User: The target is a Knr4/Smi1-like domain-containing protein from Asticcacaulis sp. AC402: MDLLWAYEQAPPSGRGLAAVGALESRYRIQLPDDFRAYLLEAAPDKDWWHDQYYFVLWAPERIKSISDECGEPKPEEPLNPQIDNDRYLVFADFLDWCGYAYAICCSEGPDRGKVAMIGTRPHRLVAVSLASFFKLMTEDSMRLHSPGGDHYTDIT
The starting design is a 67-residue minibinder: SKERIKEIHKEIQELIKDLRGIQNALRAYGKEIGETDPIEVIVDEVQDAYVEVIFEKKERIKELRAQ
How does it sit?

Reply: All structures and outcomes here are computed, not measured. The binder's first helix lies against target Tyr54, Leu95, Asp96 and Cys98. Its second runs from target Lys74 and Arg121, past Gly99 and Phe94, to His145 and Asp140. Each trial mutates the binder and is compared with the baseline, the best design so far.

User: Binder Arg20 and Lys58 form salt bridges with target Asp96 and Asp140, and Arg65 hydrogen-bonds to target Gln52. Is binding preserved, improved or reduced following Arg20Lys + Lys58Leu + Arg65Gly?

Reply: Greatly reduced, in the prediction, with no reliable pose. Removing two positive charges may contribute, and glycine can weaken a helix.

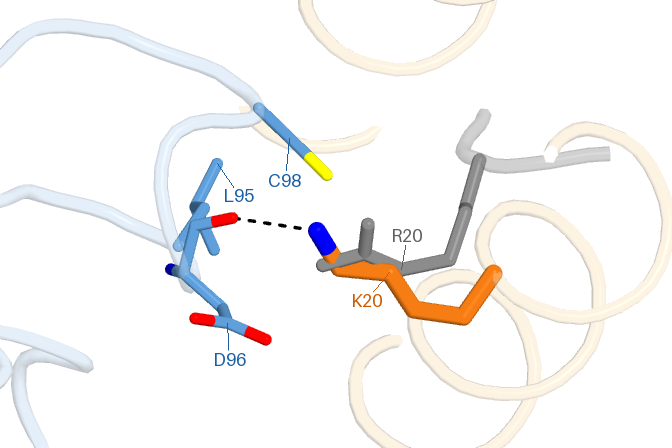
Arg20Lys beside target Leu95, Asp96 and Cys98, with the old side chain gray, the new orange and the target blue. Only one of the repeated predictions is pictured each time, with dashes for its possible hydrogen bonds; the text counts only contacts that most of the models share.

User: Gln13 grazes target Tyr54, and Asp44 pairs with target Arg121. Does Gln13Arg + Asp44Leu improve binding?

Reply: Yes, a large gain is predicted, making this the baseline. Arg13 still only grazes Tyr54, while Leu44 packs against Arg121, and binder Asp48 gains a hydrogen bond to target Tyr100. Covering arginine's hydrocarbon stem may be worth more than an exposed salt bridge.

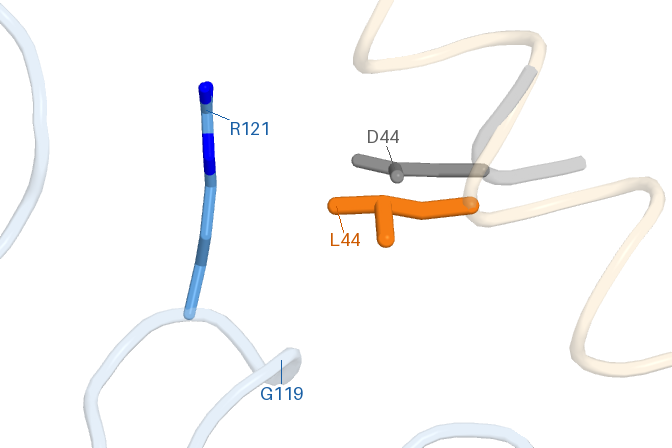
Asp44Leu beside target Gly119 and Arg121.

User: Glu40 brushes target Arg121, and Glu52 has no lasting contact. Is Glu40Val + Glu52Ala deleterious?

Reply: Yes, strongly so in the model. Neither new residue holds a contact, yet the binder shifts. The contacts leave the cause unclear.

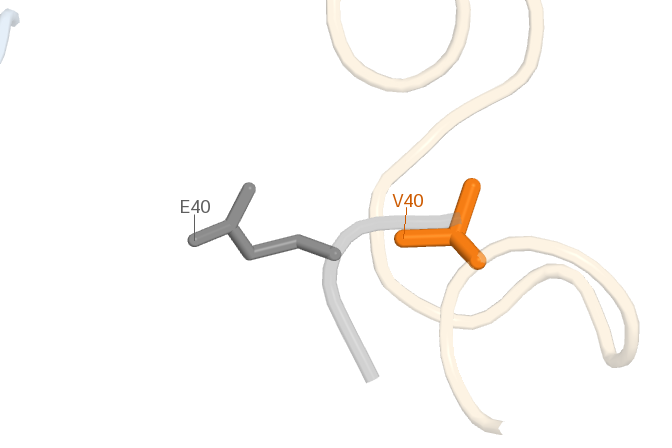
Glu40Val, with the old binder laid onto the new pose and no target residue near enough to draw.

User: Val51 rests on target Phe94 and His145. How does binding change with Glu40Tyr + Val51Trp?

Reply: Predicted binding falls sharply. Tyr40 makes no stable contact. Trp51 reaches target Phe94, Leu95, Tyr100 and His151, but the binder moves and Leu44 leaves Arg121. The bulky ring may displace the helix.

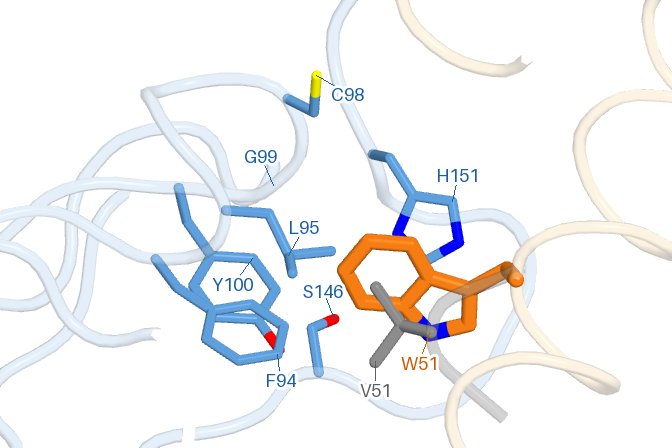
Val51Trp among target Phe94, Leu95, Tyr100 and His151.

User: Arg20 pairs with target Asp96, Asp37 pairs with Arg121 near the like-charged Glu76, and Gln47 bonds to Gly99's backbone. Does Arg20Lys + Asp37Tyr + Gln47Arg improve binding?

Reply: Yes, by prediction, and it becomes the baseline. Lys20 keeps the salt bridge, Tyr37 lies on target Lys74, Glu76 and Glu77, and Arg47 bonds to the backbones of Gly99 and Gly119 while packing on Tyr100. Less repulsion and longer reach could both help.

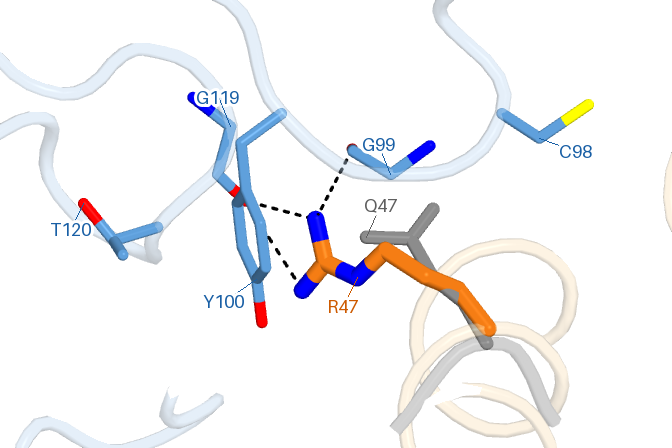
Gln47Arg beside target Gly99, Tyr100 and Gly119.

User: Lys20 and Arg47 hold those contacts, and Val51 touches target Phe94. Is Lys20His + Arg47Phe + Val51Ile deleterious?

Reply: Yes, severely, as modelled. In a shifted pose, His20 moves to target Trp49 and Leu95, Phe47 merely brushes Cys98, and Ile51 meets Leu95. Losing the salt bridge and Arg47's backbone bonds probably matters.

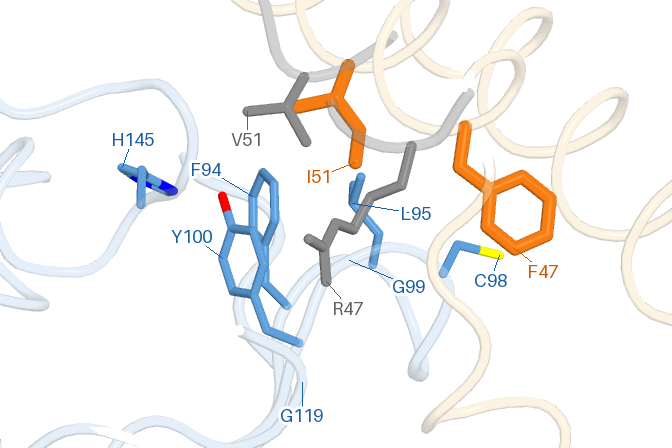
Val51Ile and Arg47Phe near target Phe94, Leu95, Cys98 and Gly99.

User: Val41 grazes target Arg121, and Leu44 packs against it. Is binding preserved, improved or reduced following Val41Leu + Leu44Asp?

Reply: Much reduced, computationally. Leu41 has no lasting contact, and Asp44 touches Arg121 without a salt bridge. This fits a nonpolar preference at 44, though Val41Leu may share responsibility.

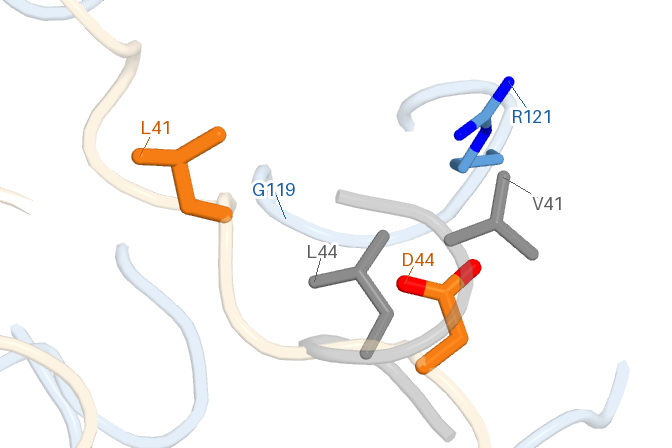
Leu44Asp and Val41Leu near target Gly119 and Arg121.

User: Arg47 bonds to the two target glycines, Asp48 touches Pro147, and Lys58 pairs with Asp140. Does Arg47Tyr + Asp48Trp + Lys58Ile improve binding?

Reply: No, predicted binding is far worse. The binder repositions, with Tyr47 bonding to target Cys98's backbone, Trp48 on His151 and Ile58 on Tyr53, Tyr54 and Phe94. The new packing apparently cannot replace the lost polar links.

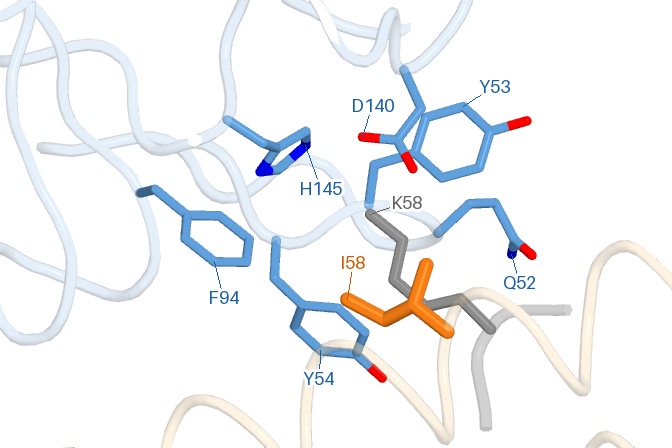
Lys58Ile near target Tyr53, Tyr54, Phe94 and Asp140.

User: Phe55 lies on target Met142 and His145, and Arg47 spans the glycines. Is Arg47Met + Phe55Val deleterious?

Reply: Yes, a loss is predicted. Val55 keeps both partners and adds Phe94, while Met47 touches only Cys98. Methionine cannot donate arginine's hydrogen bonds, a plausible cause.

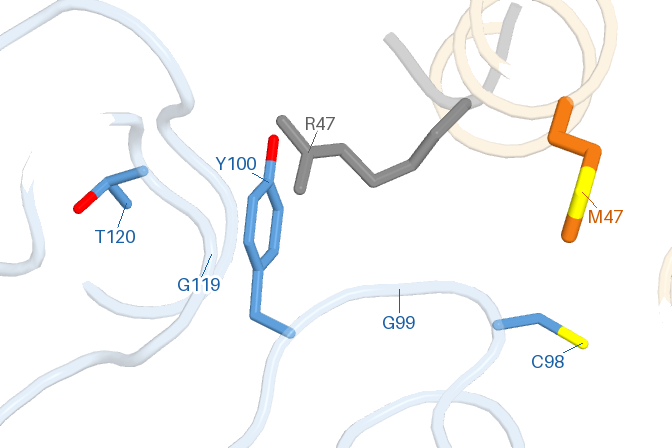
Arg47Met near target Cys98, Gly99 and Gly119.

User: Leu44 covers target Arg121, and Lys58 pairs with Asp140. What happens to binding with Leu44Asp + Lys58Leu?

Reply: It is reduced in the model. Asp44 only skims Arg121 and its neighbors, and Leu58 moves to target Tyr54. Either the lost packing or the lost salt bridge could explain it.

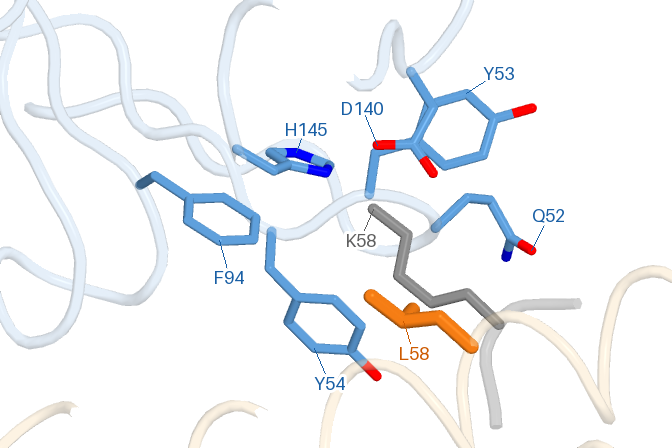
Lys58Leu near target Tyr54 and Asp140.

User: Phe55 touches target Met142 and His145, near Lys58's bridge to Asp140. Does Phe55Leu + Lys58Tyr improve binding?

Reply: No, it is predicted to worsen it. Leu55 keeps both contacts, and Tyr58 hydrogen-bonds to Asp140 and target Gln52's backbone, but binder Val51 leaves Phe94. Neutral hydrogen bonds may be a poor substitute for the charge pair.

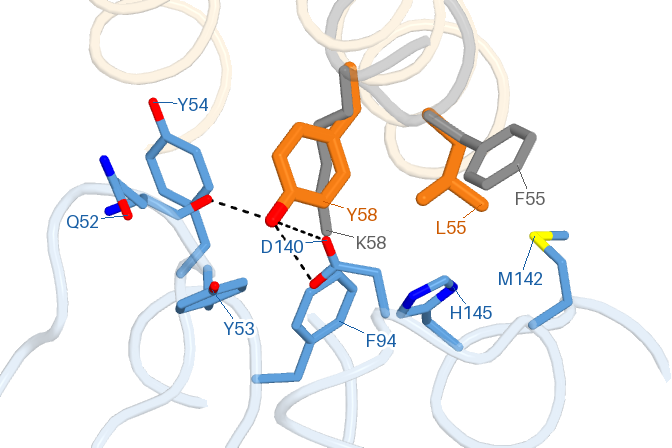
Lys58Tyr and Phe55Leu near target Gln52, Asp140, Met142 and His145.

User: Ile12 packs against target Tyr54, while Arg13 has no stable partner. Is Ile12Ala + Arg13Ile deleterious?

Reply: Yes, the computed loss is large. Both new residues touch Tyr54, but binder Ile16 no longer does. Alanine may be too small to sustain the packing around that ring.

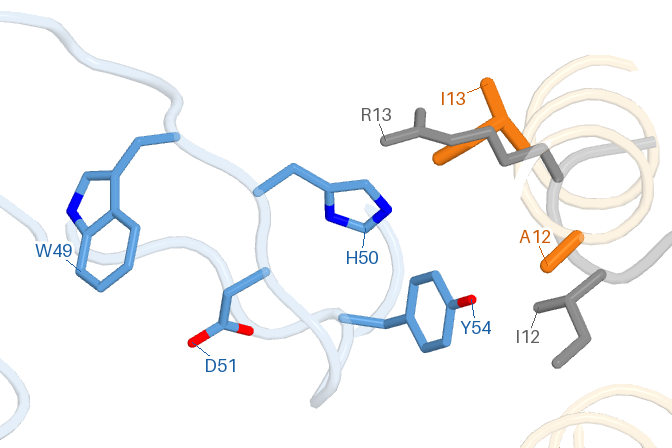
Arg13Ile and Ile12Ala near target Trp49 and Tyr54.

User: His9 hydrogen-bonds to target Tyr54, and Ile16 touches Tyr54 and Leu95. Is binding preserved, improved or reduced following His9Phe + Ile16Leu?

Reply: Sharply reduced, by prediction, with no dependable pose. Phenylalanine cannot make that hydrogen bond, and leucine branches differently, so either could spoil the fit.

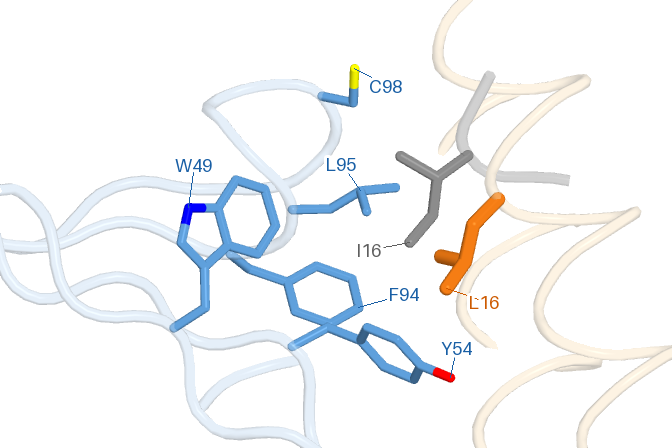
Ile16Leu near target Tyr54 and Leu95.

User: Ile16 sits on target Tyr54 and Leu95, and Arg47 on Gly99 and Tyr100. Does Ile16Val + Arg47Leu improve binding?

Reply: No, modelled binding is much worse, and the placement is uncertain. Valine is shorter and leucine has no side-chain donors, so both helices may lose their grip.

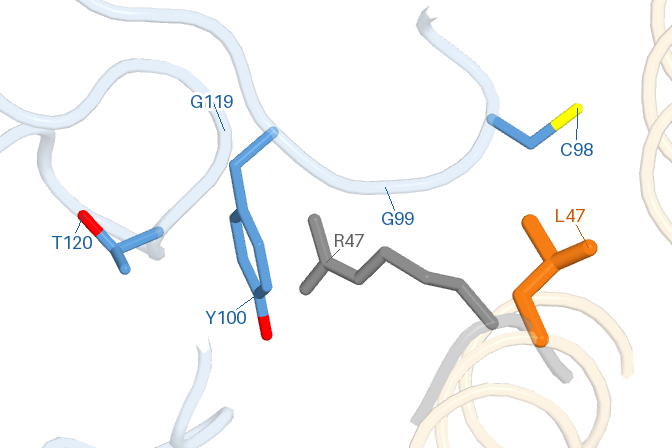
Arg47Leu, laid onto the earlier design's pose, near target Gly99, Tyr100 and Gly119.

User: Tyr37 lies along target Lys74, Glu76 and Glu77, and Asp48 touches Pro147. Is Tyr37His + Asp48Glu deleterious?

Reply: Yes, according to the prediction. Glu48 stays on Pro147. His37 bonds to target Arg121 but keeps only Glu76 of that loop, so the smaller ring may cover too little.

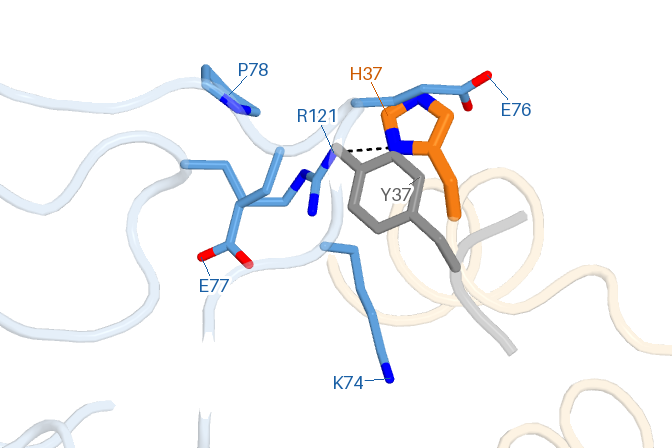
Tyr37His near target Lys74, Glu76, Glu77 and Arg121.

User: Leu19 rests on target Cys98, and Glu45 has no regular contact. How does binding fare with Leu19Lys + Glu45Lys?

Reply: A steep drop is predicted, and no trustworthy pose emerges. Putting a charge against the largely nonpolar Cys98 is probably costly, though the charge reversal at 45 could contribute.

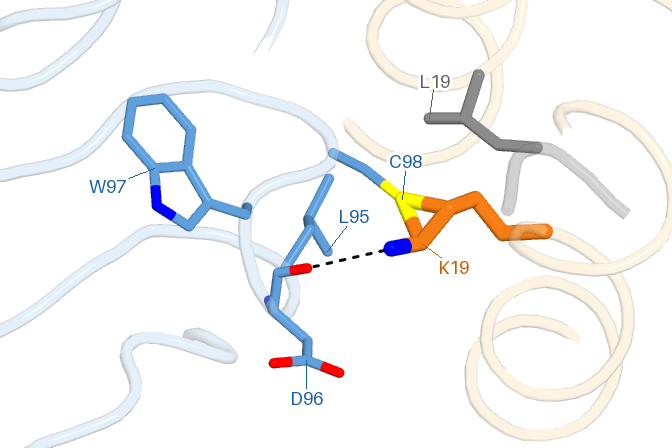
Leu19Lys near target Leu95, Asp96 and Cys98.

User: Phe55 packs against target Met142 and His145, and Arg65 just brushes Gln52. Does Phe55Asp + Arg65Glu improve binding?

Reply: Yes, the prediction improves, and both mutations are kept. Asp55 still touches Met142 and now hydrogen-bonds to His145, while Glu65 remains marginal. The histidine may favor a polar partner, but neither mutation is tested alone.

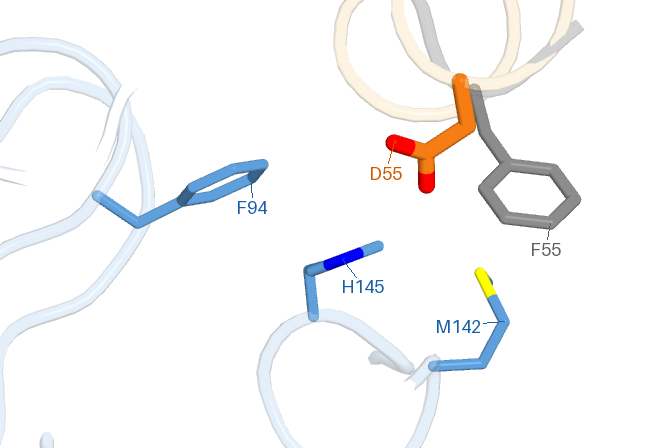
Phe55Asp beside target Phe94, Met142 and His145.

User: Which design is best overall?

Reply: That one, which is predicted to bind far better than the start, with a confidently modelled interface. It carries Gln13Arg + Arg20Lys + Asp37Tyr + Asp44Leu + Gln47Arg + Phe55Asp + Arg65Glu.

Its sequence is: SKERIKEIHKEIRELIKDLKGIQNALRAYGKEIGETYPIEVIVLEVRDAYVEVIDEKKERIKELEAQ

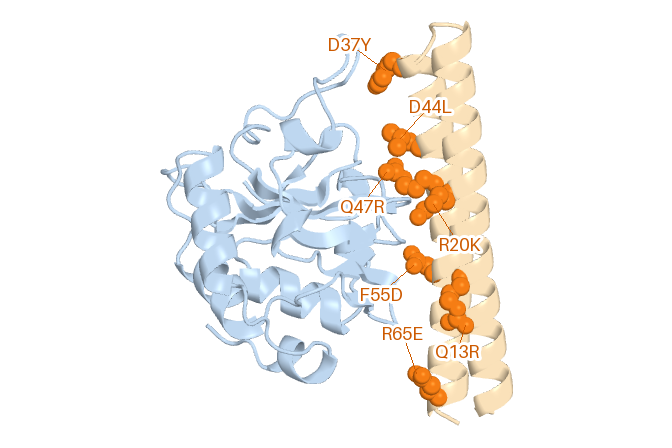
The final complex, target pale blue and binder pale orange, with side chains that differ from the start as orange spheres.

User: What does this target want from a binder?

Reply: Mutations come in groups, so each preference is an inference. On the first helix, the predictions favor His9, Ile12 and Ile16 around target Tyr54, nonpolar Leu19 on Cys98, and a positive residue at 20 for Asp96.

On the second, they favor a broad ring at 37 against the target's Lys74 loop, leucine at 44 on Arg121, and arginine at 47 to reach the glycine backbones. Compact Val51 suits target Phe94, a hydrogen-bonding aspartate at 55 suits His145, and Lys58 suits Asp140.

They disfavor shrinking or reshaping the side chains around Tyr54, charge at 19, aspartate at 44, bulk at 51, and trading the positive residues at 47 and 58 for nonpolar or aromatic ones.